# A nanobody against a DUF2171 domain, side chain by side chain

The target is a DUF2171 domain-containing protein from a Chloroflexota bacterium. The site lies on its short strands and neighboring loops, where glycines and alanines leave backbone exposed between charged side chains.

Target sequence: MTDAPNEHAPEARADGSPRVGATLAGAGGRRIGRVDAVFADYLLVRTAGLLPVDLYVPRVEVAGEGDRLAVEIGPDEAYARWHRPLKRAPHD

Starting nanobody: EVKLVESGGGLVQPGGSLRLSCAASGSSVKFVIMGWYRQTPGKQRDLVADIMSDGATNYGDSVKGRFTISRDNTKNTVYLQMNSLKPEDTAVYYCYGEVKGRPAYWGQGTQVTVSS

Residues are numbered sequentially along each chain, not by an antibody scheme. Every structure and binding effect here is computed, not measured. Each variant is compared with the parent sequence, the best design up to that point.

## The three CDRs

V32Y makes a binder that is predicted to be far looser than its parent. Val32, in CDR1, rests against the target's Ala63 and Glu72. With tyrosine there is no reliable pose, perhaps because the ring needs more room than this spot offers.

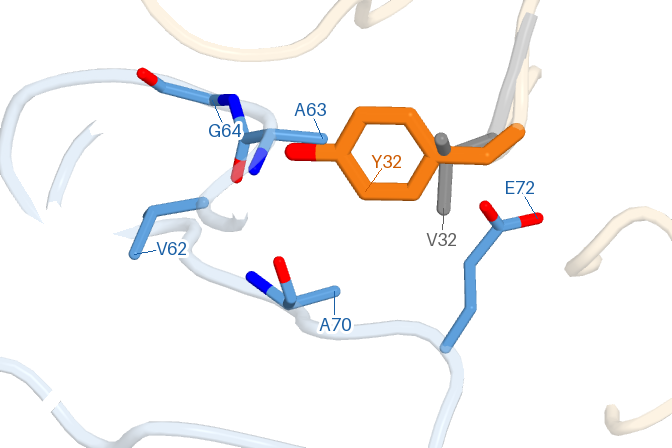
V32Y laid onto the earlier pose near target Ala63 and Glu72, with the old side chain gray, the new one orange and target residues blue. Only one of the repeated predictions is pictured each time, with dashes for its possible hydrogen bonds; the text counts only contacts that most of the models share.

If P103E is introduced, the computed verdict is a large impairment. Pro103, in CDR3, only grazes the target's Glu65, yet the variant finds no dependable pose. Losing proline's rigidity could be responsible, as could placing one acid near another.

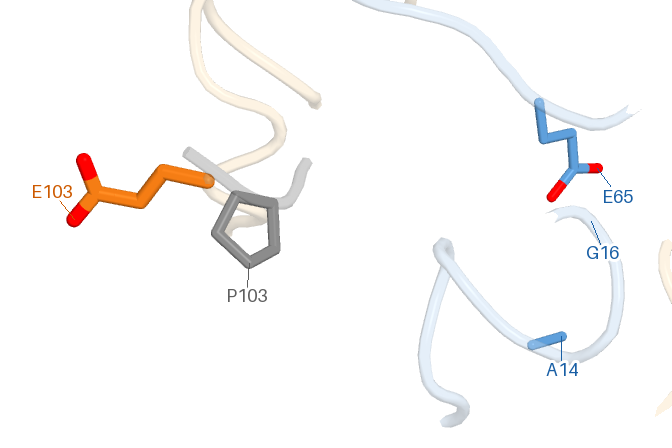
P103E with target Ala14, Gly16 and Glu65.

Edited by D54Q, the nanobody is expected to bind much less strongly. Asp54, in CDR2, hydrogen-bonds to the backbone of the target's Gly28. Glutamine is longer and neutral, and with it the model cannot place the binder confidently.

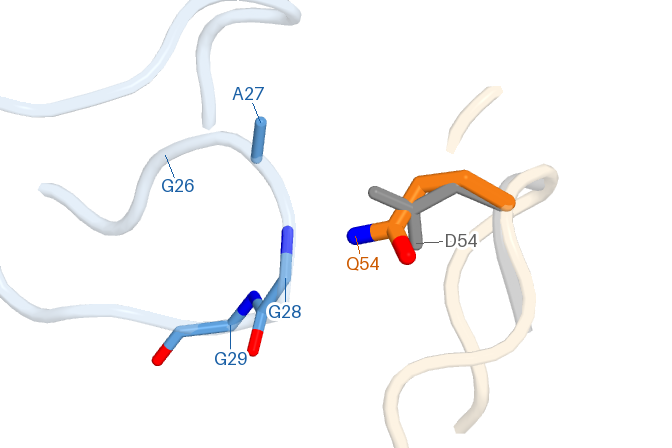
D54Q laid onto the earlier pose beside target Gly26 through Gly29.

With M52R, predicted binding comes out stronger. CDR2's Met52 merely brushes the target's Gly26, Gly29, Ala70 and Val71. Arginine lies against Gly26 and hydrogen-bonds to the backbones of both Gly26 and Val71. Its long reach and hydrogen-bond donors seem well suited to exposed carbonyls. M52R joins the parent sequence.

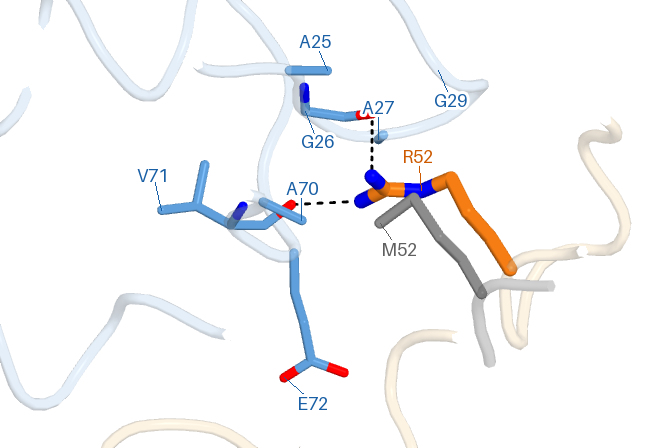
M52R with target residues including Gly26, Gly29, Ala70 and Val71.

## Around the target's Glu61 to Glu72

Should the binder carry V32A/K100Y, its modelled affinity falls steeply. The pair shrinks the valine that touches the target's Ala63 and Glu72, and removes CDR3's Lys100, which forms salt bridges with the target's Glu61 and Glu72. No trustworthy pose emerges, and this variant cannot divide the blame.

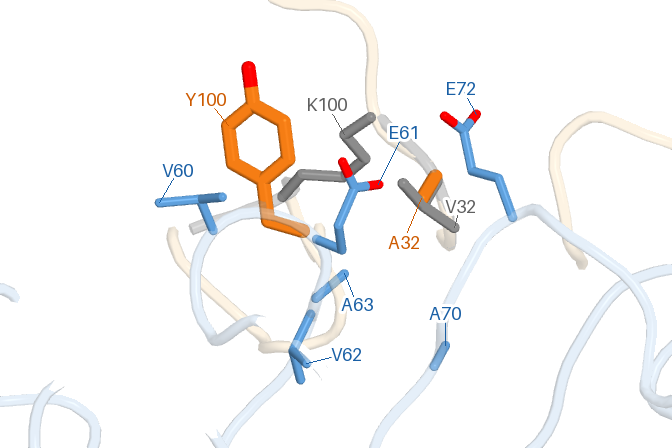
V32A/K100Y laid onto the earlier pose near target Glu61, Ala63 and Glu72.

With A104L in place, predicted binding drops sharply. In the parent, CDR3's Ala104 sits against the target's Glu65 and makes a backbone hydrogen bond to it. The leucine variant has no convincing pose to inspect, though a larger greasy group may be a poor neighbor for that acid.

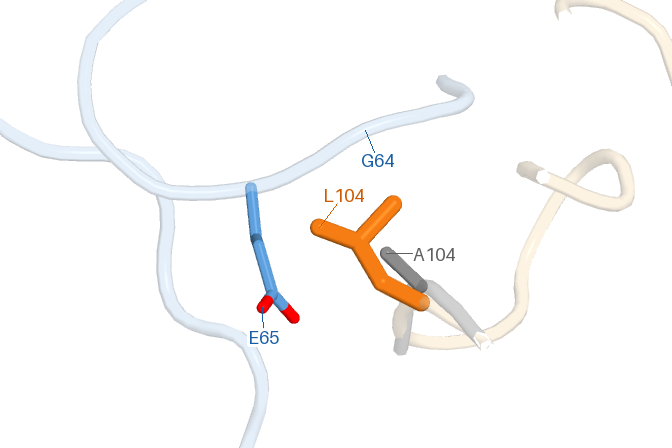
A104L laid onto the earlier pose beside target Gly64 and Glu65.

D50K likely leaves the binder far looser. CDR2's Asp50 forms a salt bridge with the target's Arg68. Lysine would turn that attraction into repulsion, which plausibly explains why the variant lacks a settled pose.

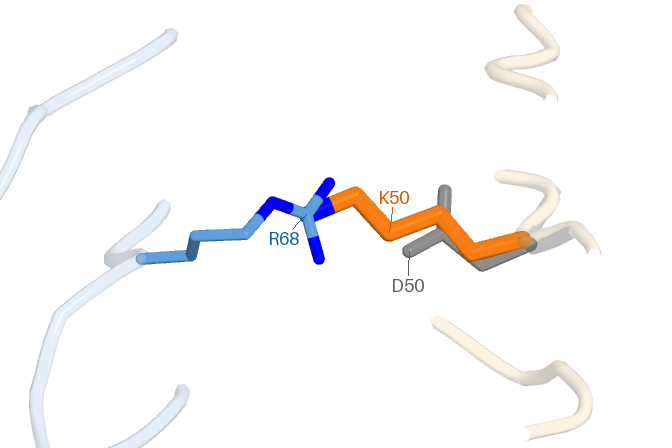
D50K laid onto the earlier pose beside target Arg68.

If E98L is introduced, the prediction is an improvement. In the current parent, CDR3's Glu98 packs only against the target's Gly64, while leucine also reaches Ala63 and Arg68. Glutamate makes no salt bridge here, so a nonpolar side chain probably covers this patch without the cost of burying a charge. E98L is carried forward alongside M52R.

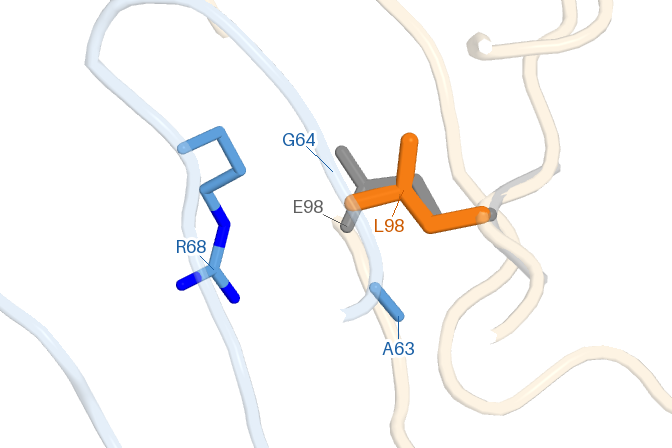
E98L with target Ala63, Gly64 and Arg68.

Given A104L, this updated parent is also expected to bind much less strongly. This time there is a pose: leucine keeps the backbone hydrogen bond and packing with the target's Glu65 and adds contact with its Arg68. The binder's Arg102 also gains a backbone-to-backbone hydrogen bond with target Gly64. These contacts do not explain the loss.

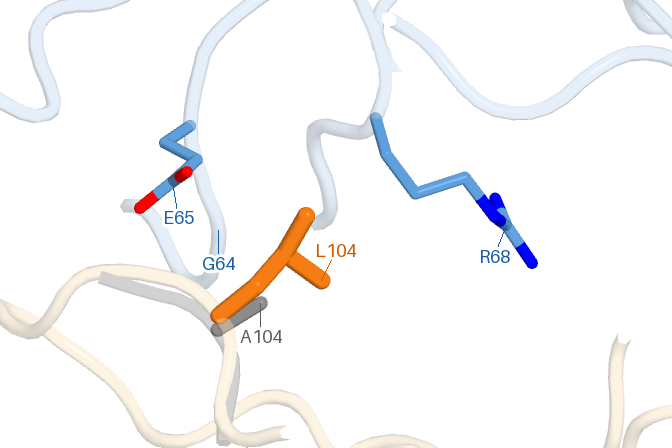
A104L near target Gly64, Glu65 and Arg68, with the old binder laid onto the new pose.

## CDR2 and CDR3 along the target's strands and loops

With R52T, computed binding comes out weaker. Threonine makes no lasting contact with the target, so arginine's hydrogen bonds to the Gly26 and Val71 backbones are gone. It is polar, but apparently too short to reach them.

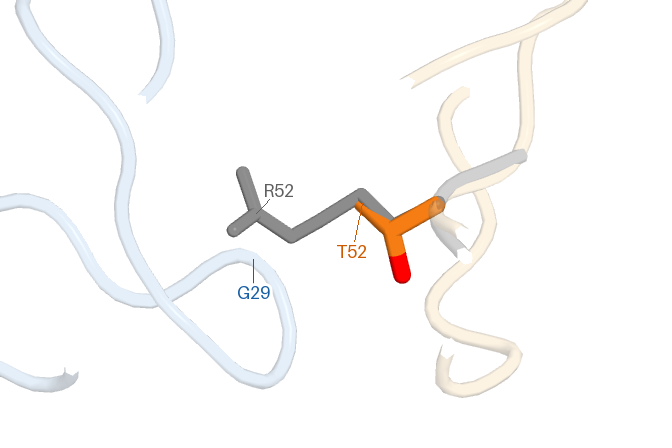
R52T near target Gly29, with the old binder laid onto the new pose.

Should the binder carry K100Y alone, its predicted affinity falls a long way. Tyrosine spreads across the target's Glu61, Val62, Ala63, Val71 and Glu72, and hydrogen-bonds to the Glu72 backbone. The binder's framework residues Tyr94 and Trp106 pick up target Pro10, while its Val32 loses touch with Glu72. Both of lysine's salt bridges disappear, however, and the broader packing seems unable to replace them.

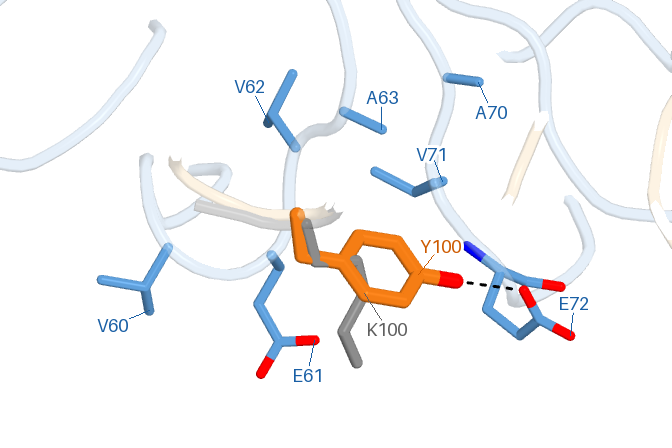
K100Y with target Glu61, Val62, Ala63, Val71 and Glu72, the old binder laid onto the new pose.

With R52S/R102H in place, modelled binding falls heavily and the pose shifts. Serine, like threonine, loses the hold on the target's Gly26 and Val71. In CDR3, Arg102 only skims target Gly64, whereas histidine makes a backbone-to-backbone hydrogen bond with it. Losing Arg52 probably contributes, but the two effects are not separated.

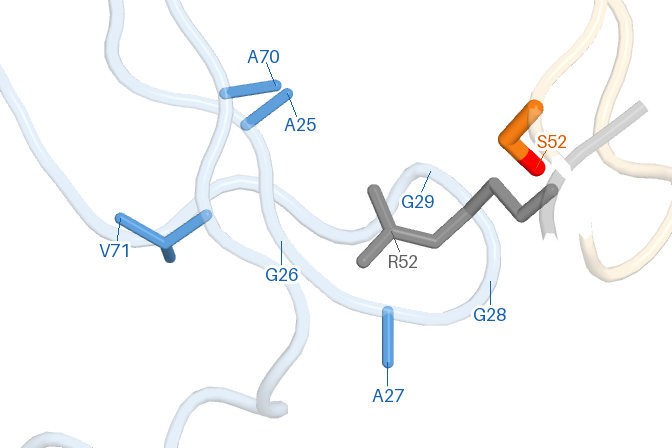
R52S with target residues including Gly26 and Val71.

D54E gives a binder that is likely looser than the parent. Glutamate keeps the charge and the hydrogen bond to the target's Gly28 backbone, and adds packing on Ala27, so the contacts offer no clear cause. Taken with D54Q, it suggests that this position prefers aspartate's shorter reach.

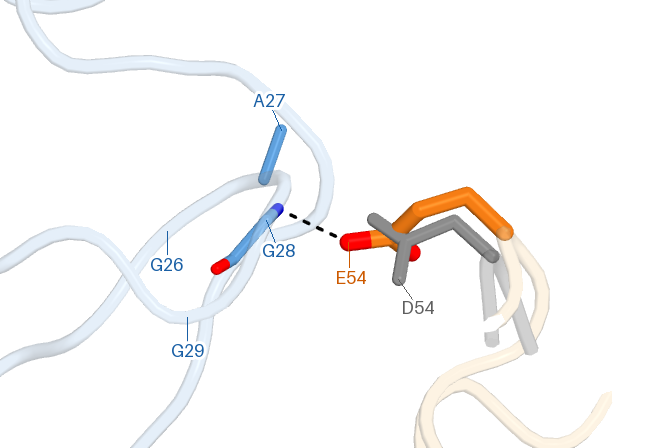
D54E beside target Gly26, Ala27, Gly28 and Gly29.

If N58A is introduced, the predicted verdict is essentially no change. In CDR2, asparagine and alanine both make only glancing contact with the target's Arg68, so the amide appears to contribute little. The parent keeps Asn58.

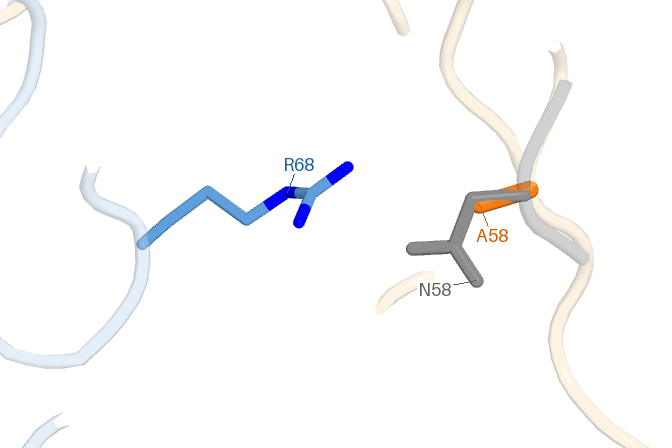
N58A beside target Arg68.

Edited by K100N, the nanobody is expected to bind less strongly. Asparagine still touches the target's Glu61 and hydrogen-bonds to its Glu72, but forms neither salt bridge. Two quite different neutral replacements now point to the value of lysine's charge.

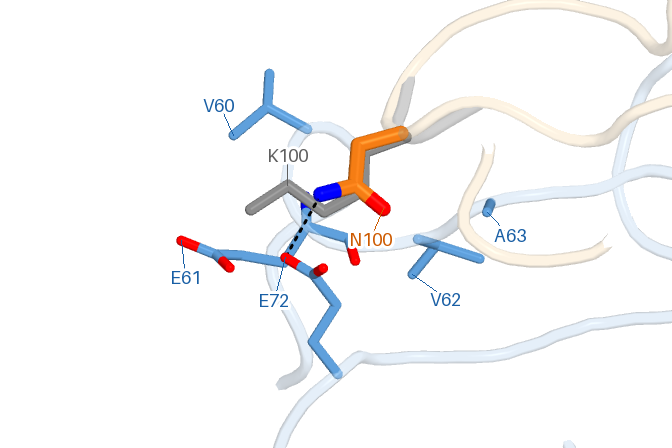
K100N near target Glu61 and Glu72, with the old binder laid onto the new pose.

With N58L/A104N, predicted binding comes out stronger. Leu58 packs against the target's Arg68, which asparagine hardly reached. Asn104 keeps alanine's packing and backbone hydrogen bond with target Glu65 and adds contact with Gly64. A polar amide may suit this acidic loop better than leucine does. The pose also shifts, and neither mutation is tested alone, so the gain belongs to the pair. Both are kept.

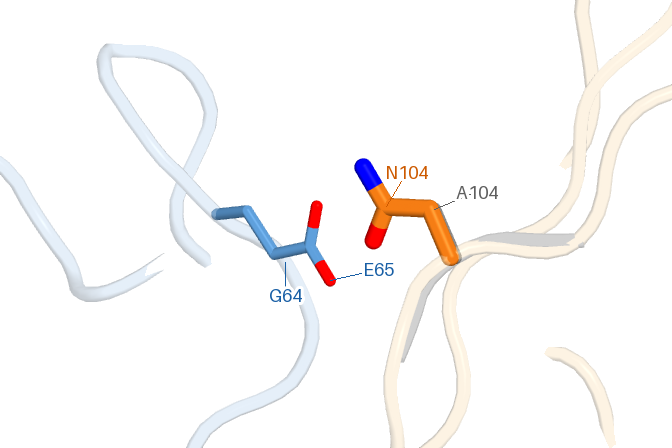
A104N with target Gly64 and Glu65, the old binder laid onto the new pose.

## The whole interface

The best design overall is M52R/N58L/E98L/A104N. It is predicted to bind far better than the starting nanobody, with a confidently modelled interface.

Final sequence: EVKLVESGGGLVQPGGSLRLSCAASGSSVKFVIMGWYRQTPGKQRDLVADIRSDGATLYGDSVKGRFTISRDNTKNTVYLQMNSLKPEDTAVYYCYGLVKGRPNYWGQGTQVTVSS

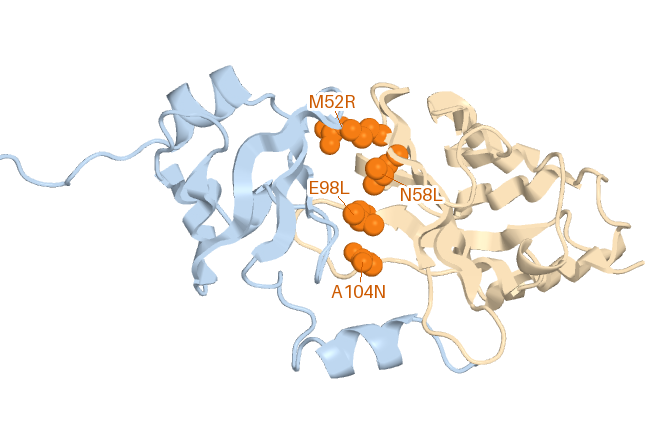
The final complex, with the target pale blue, the binder pale orange and side chains that differ from the start as orange spheres.

For this target, the predictions favor matched charges: binder Lys100 between the target's Glu61 and Glu72, and binder Asp50 opposite its Arg68. They also favor hydrogen bonds to exposed target backbone, from a long Arg52 to Gly26 and Val71 and from a short Asp54 to Gly28. The binder's Lys30, which pairs with target Glu72, and Gly101, which bonds to the Val62 backbone, persist from the start but are untested.

For packing, the predictions favor keeping the binder's compact Val32 against target Ala63 and Glu72, and placing Leu98 over the target's Ala63, Gly64 and Arg68. Binder Leu58 and Asn104 are supported as a pair.

On the binder, the predictions argue against tyrosine at 32, charge reversal at 50, short side chains at 52, longer ones at 54, neutral ones at 100, glutamate in place of Pro103 and leucine at 104. Several of these add contacts and still weaken predicted binding, so a side chain's charge and reach are a better guide than how much surface it touches.